# Substitutions in a minibinder against a DUF2170 protein

The target is a DUF2170 domain-containing protein, and the sequence used may be a single domain of it. Its site is formed mainly by two helical stretches and a loop.

Target sequence: MSQTAWTVRTLKAALDDAPGRGADELTARVLEGAEPVLLVTMHWQGDLEIFVSVSDQQIAASTLLWPVDEQKDRHAFNEFLLKAQKLVPLSNFGISAVGERDYYELFGEISTTSPIEEILIELRTLAENAIDAASDLRASFVPAA

Starting minibinder, 85 residues: SVRFMKKALQKDVRLFRIALASEGVAGEFAGQVDRLQAIADGDPTEEEHDEAEAIVKEMMKNPKAKAYAAKNLMHFQAYRNLMRQ

Modelled complex:
């Protein structure tokens, strides 16, 4: 009875009331449409915006990083990301088109029956990884010799 | 890259502790995970890397910890190899 699959709306309610979260840690808002999505703003990680979608068996969480066309040494950088991403906990790098530009993105996938505590861990970790990528990778990537 | 991968190692140890708790064995390994976190948080010497790998390999003998410990070992080894360059 207690472990039904999340929907966007039940997930929002659970995040709003999640035990162990900070009172001002995040806000969650439903973006209505034919397929609603959840916008989660992570206030403790620089107001980072994570878009959360829910399908039958999978929650997908994604945040945009920076435009691909701004990345120096792009070929080497993309190869580094592909080789290294398995060592980044709970997150993967990708590229997503937004309008006419490609953006690097960080995303994660979680079972729709996961406890809210695990979903919160995924969101926090995704946000931390996004901040770390912007801080440590975006401007300071140097290809190996 | 080094700094990003150190932060990734630190997060993996934190997640390892949480996974052990979900398996009901966190108390059994609390001291070991505390030591792994201390090593990950610092600037580990070669001896400390040896120590971390030994701790994790011993934890792999427990079936409930094995898969999580194998992942943690991979992170420690990857970070160690990066620092040797």
């Amino acid at each position: 009875m207690s472990q039904t699959a999340w929907t966007v709306r039940t997930l929002k309610a659970a995040l709003d009331d999640a035990p162990g979260r900070g009172a001002d840690e995040l806000t969650a808002r439903v973006l209505e449409g034919a397929e609603p999505v959840l916008l989660v703003t992570m206030h403790w990680q620089g107001d980072l915006e994570i878009f959360v979608s829910v399908s039958d068996q999978q929650i997908a969480a994604s945040t945009l990083l920076w435009p691909v066309d701004e990345q120096k040494d792009r070929h080497a950088f993309n190869e580094f990301l592909l080789k290294a991403q398995k060592l980044v906990p709970l997150s993967n790098f990708g590229i997503s088109a937004v309008g006419e530009r490609d953006y690097y993105e960080l995303f994660g996938e979680i079972s729709t029956t996961s406890p809210i505590e695990e979903i919160l861990i995924e969101l926090r970790t995704l946000a931390e990884n996004a901040i770390d990528a912007a801080s440590d990778l975006r401007a300071s990537f140097v290809p190996a010799a | 890259s080094v700094r990003f991968m150190k932060k990734a190692l630190q997060k993996d140890v934190r997640l390892f502790r949480i996974a052990l708790a979900s398996e009901g064995v966190a108390g059994e390994f609390a001291g070991q995970v505390d030591r792994l976190q201390a090593i990950a948080d610092g600037d580990p010497t070669e001896e400390e890397h040896d120590e971390a790998e030994a701790i994790v390999k011993e934890m792999m003998k427990n079936p409930k910890a094995k898969a999580y410990a194998a992942k943690n070992l991979m992170h420690f080894q990857a970070y160690r190899n990066l620092m040797r360059q």

On the target, F80, L87, V88, P89, L90, F93 and L137 offer nonpolar surface, while E128, N129, D132 and D136 form a polar, largely acidic edge. The binder faces them with helices 1 and 4. All structures and binding effects here are predictions, and nothing has been measured. Each mutant is compared with the parent sequence, meaning the best design up to that point.

## Helix 1 along the acidic edge and the loop

Q: How does K11N+R14N compare with the starting design?

A: It ranks far lower. In the parent sequence, K11 lies against target P89, hydrogen-bonds to target N129 and forms a salt bridge with target D132, while R14 pairs with target E128. The mutant cannot be placed reliably on the target. Asparagine is short and neutral, so lost charge pairing is a likely cause.

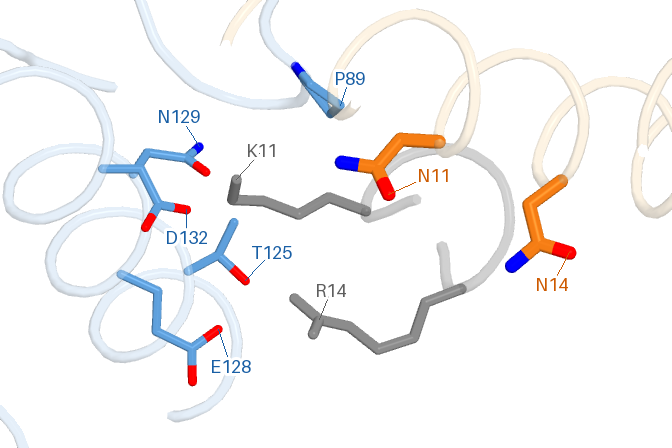
K11N+R14N near target E128, N129 and D132, with old side chains gray, new ones orange and target residues blue. These views use one predicted model apiece and draw its polar contacts as dashes; only those that persist from model to model count as bonds in the text.

Q: What does K7T+R14P do?

A: This mutant comes out far behind in the prediction, with no dependable binding geometry. Threonine cannot replace the salt bridges from K7 to target D132 and D136. Proline gives up the pairing with target E128 and may also distort helix 1.

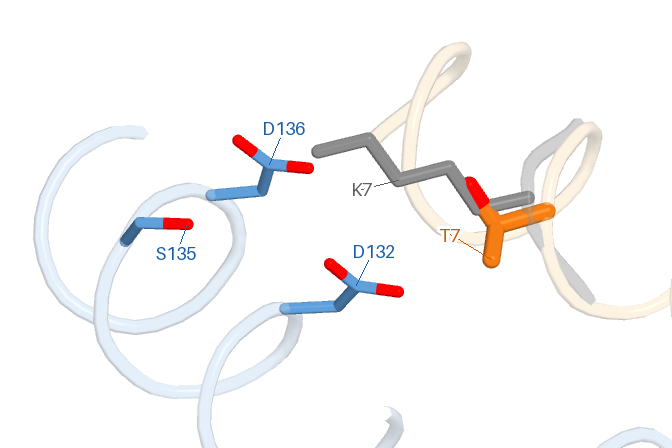
K7T beside target D132, S135 and D136.

Q: Where does A8M+R84N rank?

A: It ranks higher and becomes the parent sequence. A8 only grazes target L87 and P89, whereas M8 nestles against target L87, V88, P89 and D132. Binder position 84 makes no lasting contact before or after. Flexible methionine filling spare room is the likelier explanation, though it is not tested alone.

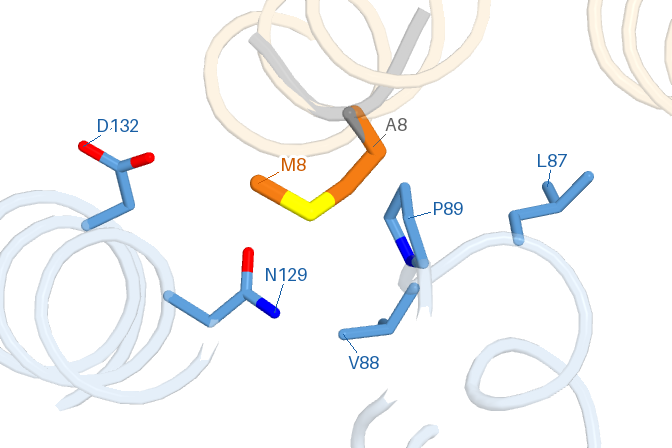
A8M among target L87, V88, P89 and D132.

Q: How does R14L+L15F+M74L fare?

A: It is far inferior by the score, and its placement is uncertain. Leucine cannot keep the salt bridge from R14 to target E128, and phenylalanine may fit poorly where L15 meets target P89 and L90. M74, in helix 4, only brushes target K86 beforehand.

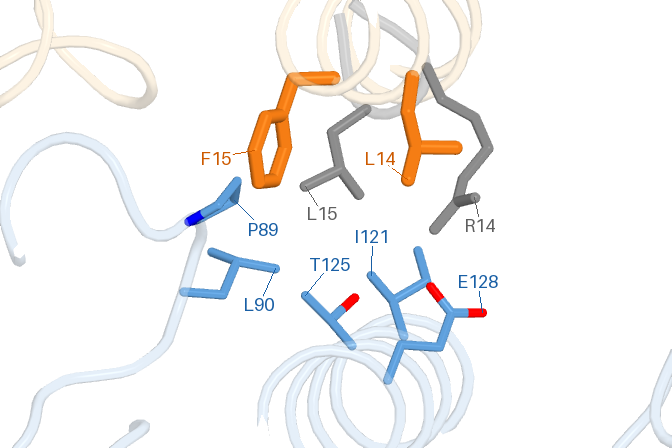
R14L+L15F laid onto the parent sequence's pose, near target P89, L90 and E128.

## The N-terminal end and the nonpolar patch

Q: What follows from F4L+M5E?

A: The mutant ranks much lower and finds no convincing position on the target. F4 normally sits among target V88, F93, D132, A133, D136 and L137, and M5 covers target F80, A84 and L87. Leucine may underfill the first site, while glutamate would bring charge against the nonpolar second.

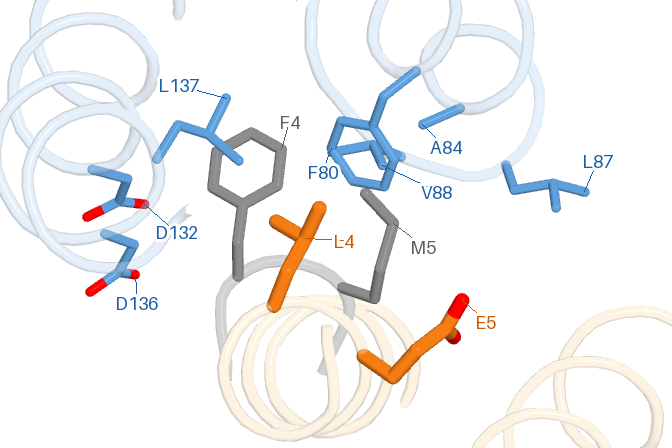
F4L+M5E with target F80, L87, V88 and L137.

Q: How does F4L+M8F+K11H compare?

A: The prediction puts it far behind, without a trustworthy complex. Besides shrinking F4, it puts a rigid ring where M8 fits against the target loop. Histidine, shorter and mostly neutral, is also unlikely to keep the bonds from K11 to target N129 and D132. Any of these could contribute.

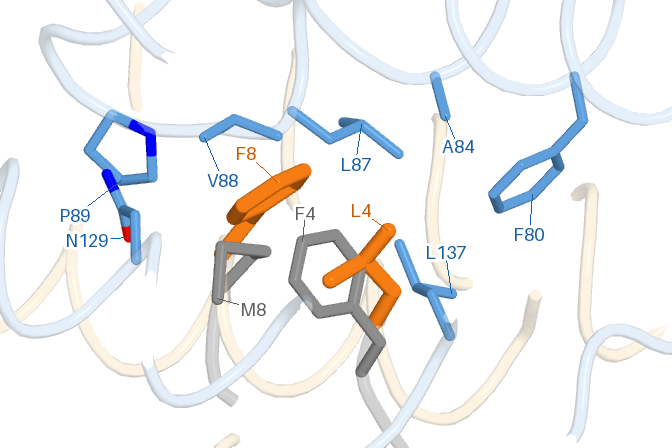
F4L+M8F laid onto the parent sequence's pose, near target L87, V88, P89 and L137.

Q: What is the effect of F4N+M8V+D12V?

A: By the score it is much inferior, and no reliable arrangement emerges. Asparagine puts a small polar group in the largely nonpolar site of F4, and valine probably lacks the reach of M8 toward target L87, V88 and P89. D12 has only marginal contact with target P89 to lose.

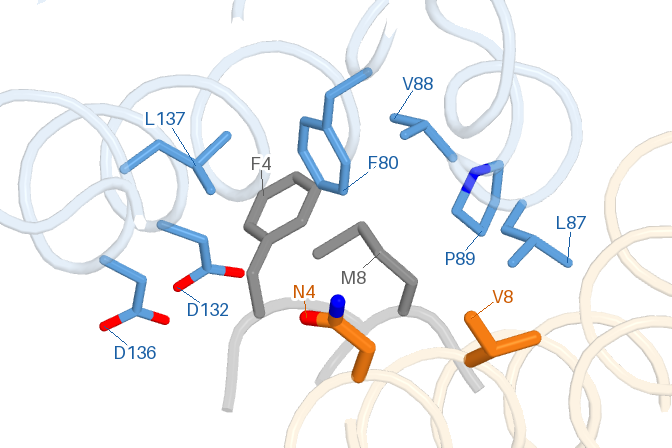
F4N+M8V laid onto the parent sequence's pose, near target L87, V88, D132 and L137.

Q: Where does S1V+L15W+Q85W stand?

A: It ranks lower. V1 reaches target F80 and F141, and W85 reaches target F80 and P143, where the old residues make little contact. However, W15 keeps target L90 but loses P89, and binder M8 loses target P89 and D132. New contacts at the chain ends apparently do not repay poorer central packing.

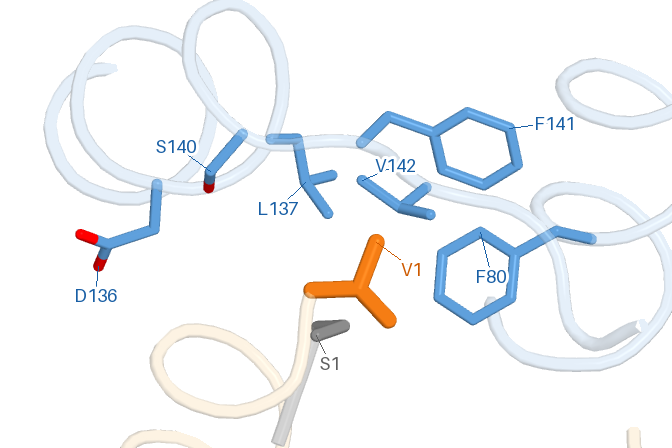
S1V near target F80, L137 and F141.

## Helices 1 and 4 around the target loop

Q: What does N62H+H75R do?

A: It comes out ahead in the prediction, and both substitutions are carried forward. Like H75, R75 hydrogen-bonds to the backbone of target K86 and rests on target L87, but it also reaches target P89. Binder K11 gains a salt bridge to target E128, and binder A78 meets target K86. Position 62 has no steady target contact, so arginine's reach is a plausible but unproven cause.

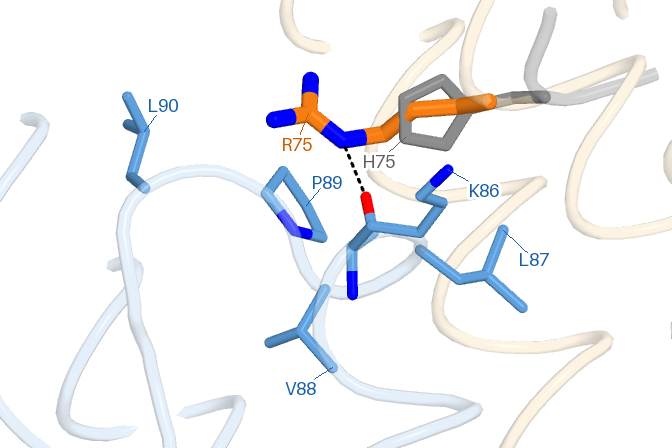
H75R beside target K86, L87 and P89.

Q: How does M5S+K11Y+R14K fare?

A: It falls far behind in the prediction, leaving its binding position unresolved. Serine is probably too small to cover target F80 and L87 as M5 does. Tyrosine cannot make the salt bridges from K11 to target E128 and D132, although K14 preserves the charge that pairs with target E128.

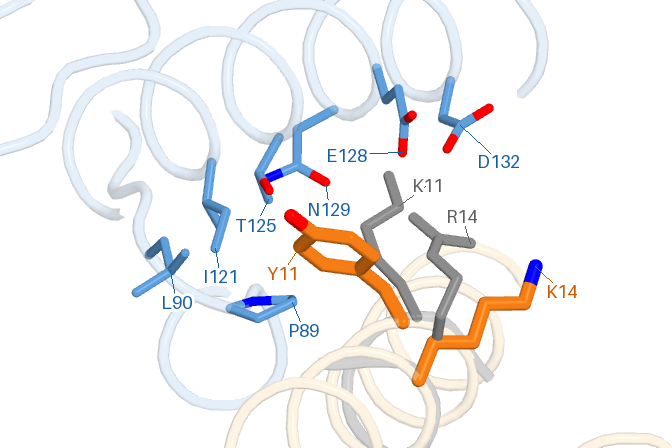
K11Y+R14K laid onto the parent sequence's pose, near target P89, E128, N129 and D132.

Q: What happens with K11R+K66R?

A: The rank is about the same, so the parent sequence stays. R11 keeps lysine's contacts with target P89, E128, N129 and D132 and adds packing against E128, while binder R14 loses its salt bridge there. These changes may offset each other. Position 66 does not engage the target.

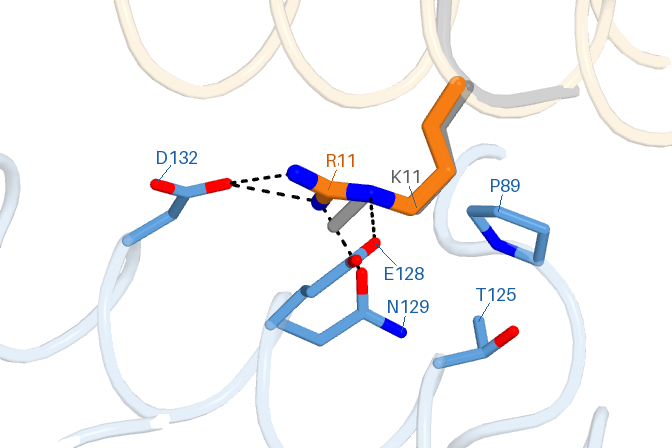
K11R with target P89, E128, N129 and D132.

Q: How does K11R+A19S compare?

A: It is roughly level by the score and is not kept. R11 again preserves lysine's partners as R14 lets go of target E128, and position 19 makes no lasting contact. Either long, positive side chain seems to suit position 11.

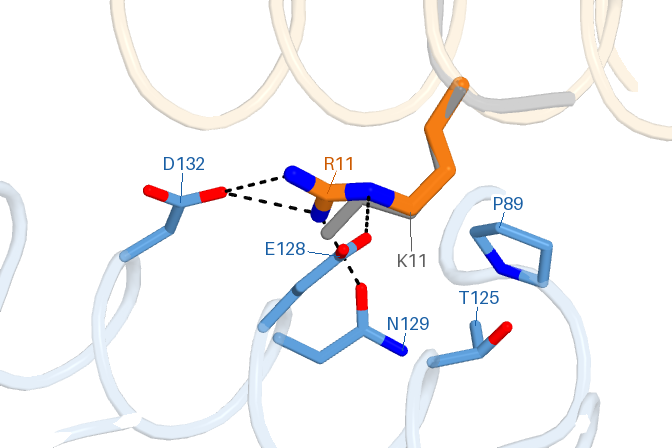
K11R near target T125, E128, N129 and D132.

Q: Where does S1I+R75K rank?

A: It ranks lower. I1 touches target F80 as serine does. K75 retains target L87 but loses target P89 and the hydrogen bond to the target K86 backbone, suggesting that charge alone does not replace arginine. Elsewhere, M5 loses target F80, K7 its packing against target D136, and K11 its salt bridge to target E128.

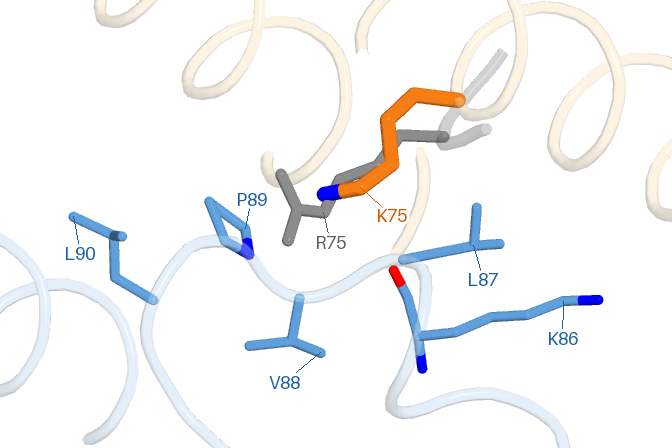
R75K beside target K86, L87 and P89.

## The surface around target F80 and L87, and its surroundings

Q: What is the effect of M5L+D12A+R75H?

A: The mutant is superior by the score and becomes the parent sequence. L5 covers target F80 and L87 as methionine does, and binder L9 now joins it against L87. A12, like aspartate, only skims target P89. H75 keeps target L87 but gives up arginine's other contacts. The contacts do not fully explain the gain. Alanine may help by favoring the helix and removing a negative charge near an acidic surface.

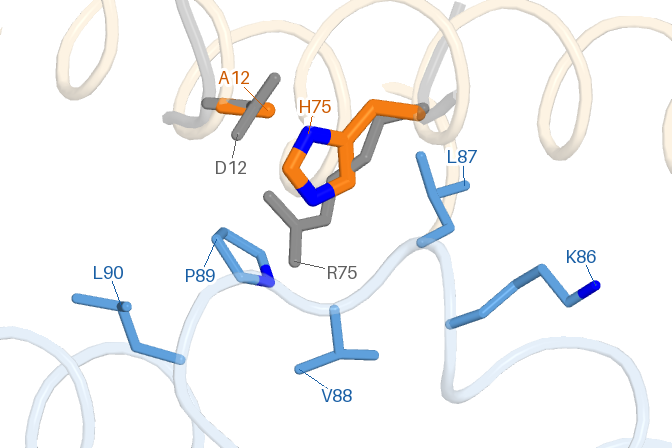
D12A+R75H with target K86, L87 and P89.

Q: How does M74Q+H75R fare?

A: It comes out about even in the prediction and is not adopted. R75 adds target P89 to its contact with target L87, but Q74 loses methionine's contact with target K86, and R14 no longer pairs with target E128. Any benefit of arginine at 75 seems to depend on its surroundings.

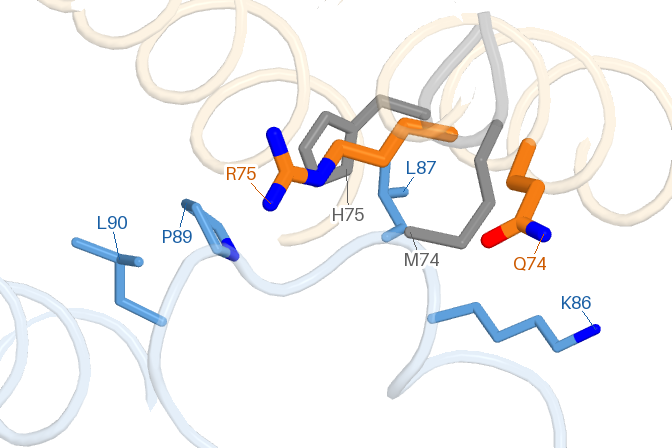
M74Q+H75R near target K86, L87 and P89.

Q: What does F4L+L9R+L15F do?

A: It ranks far lower, with no credible bound arrangement. Leucine again offers less bulk to the site around target V88, F93 and L137. Arginine brings charge where L9 meets target L87, and F15 may crowd target P89 and L90. Their separate effects are unknown.

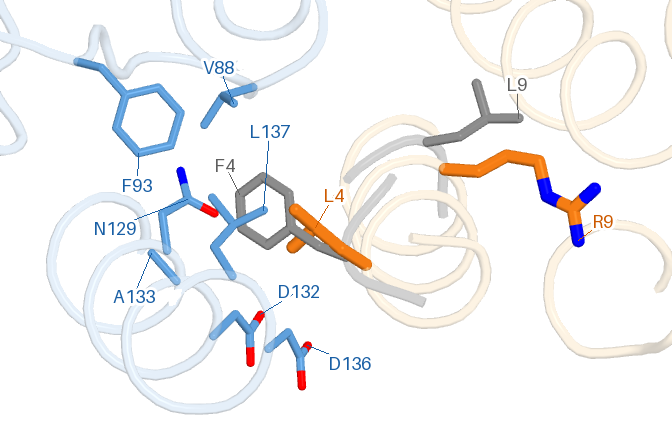
F4L+L9R laid onto the parent sequence's pose, near target V88, F93, A133 and L137.

Q: Where does L5I+L82Y stand?

A: It comes out behind in the prediction. I5 keeps target L87 but loses target F80, while binder Y82 meets F80 in place of leucine's partners, target K83 and A84. Binder L9 and Y79 both lose target L87, so the new shapes may loosen the cluster around it.

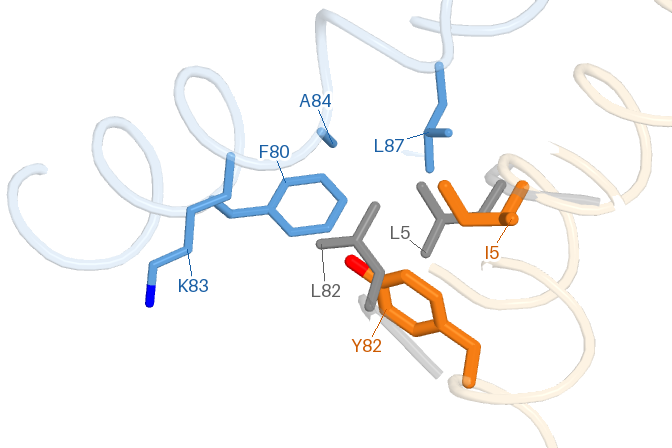
L5I+L82Y with target F80, K83, A84 and L87.

Q: What follows from K11N+I18W?

A: This mutant is far inferior by the score. N11 hardly reaches target P89, N129 and D132, and lysine's salt bridges and hydrogen bond are gone, although binder M8 gains target N129. I18 only grazes target I121, and W18 makes no steady contact. Losing lysine's polar network is the likelier cause.

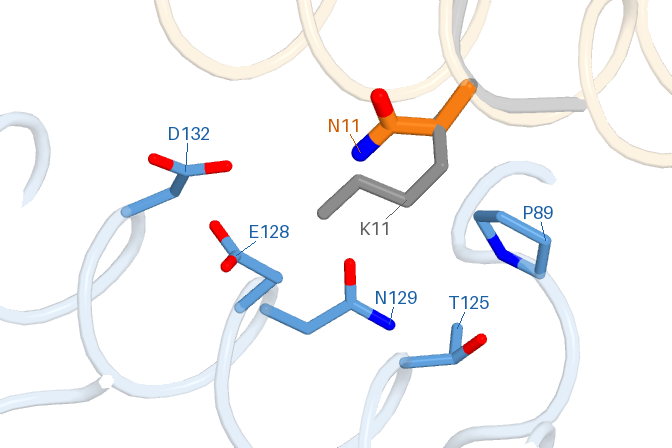
K11N near target P89, E128, N129 and D132.

Q: How does L5F+M74Y compare?

A: It ranks much lower. F5 adds target A84 to F80 and L87, Y74 adds target L87 to K86, and binder H75 gains target P89. Yet S1 loses target F80, F4 loses target F93, and L9 loses target L87. The larger rings may make their contacts by displacing well-seated neighbors.

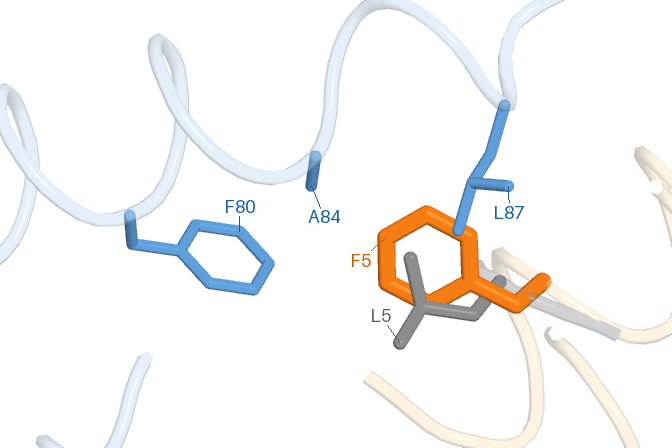
L5F beside target F80, A84 and L87.

## The whole interface

The best design is the mutant made with M5L+D12A+R75H, which ranks far higher than the start and has a confidently predicted interface. With position 75 back at histidine, it differs from the start by M5L+A8M+D12A+N62H+R84N.

Final sequence: SVRFLKKMLQKAVRLFRIALASEGVAGEFAGQVDRLQAIADGDPTEEEHDEAEAIVKEMMKHPKAKAYAAKNLMHFQAYRNLMNQ

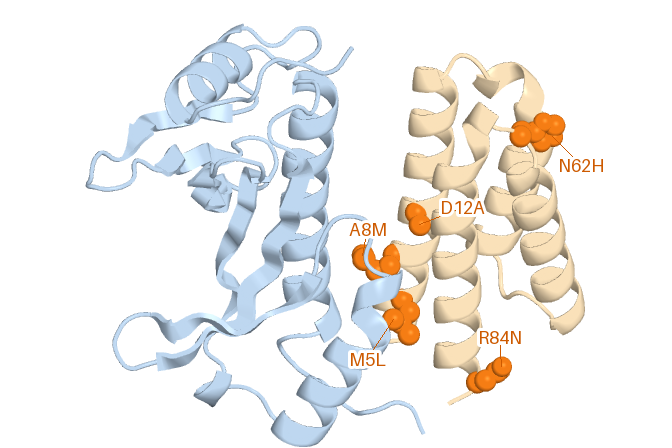
The final complex, with the target pale blue, the binder pale orange and side chains that differ from the start as orange spheres.

The predictions favor a helix 1 that combines closely fitted nonpolar side chains with long, positive ones. For packing, they favor phenylalanine at 4 against target V88, F93 and L137, leucine or methionine at 5, methionine at 8, and leucines at 9 and 15. Along the acidic edge, they favor lysine at 7 for target D132 and D136, and lysine or arginine at 11 for target E128, N129 and D132. Binder R14 adds a salt bridge that some equally ranked mutants lack. On helix 4, histidine or arginine at 75 suits target L87, with binder M74, A78, Y79 and L82 packing nearby.

The predictions disfavor removing positive charge from helix 1, putting proline in it, shrinking F4, placing polar residues at 5 or 9, and adding aromatic rings at 5, 8 or 15. Because every mutant combines substitutions, these preferences are inferences. Together they suggest avoiding extra bulk that disturbs the packing around target L87, P89 and F93.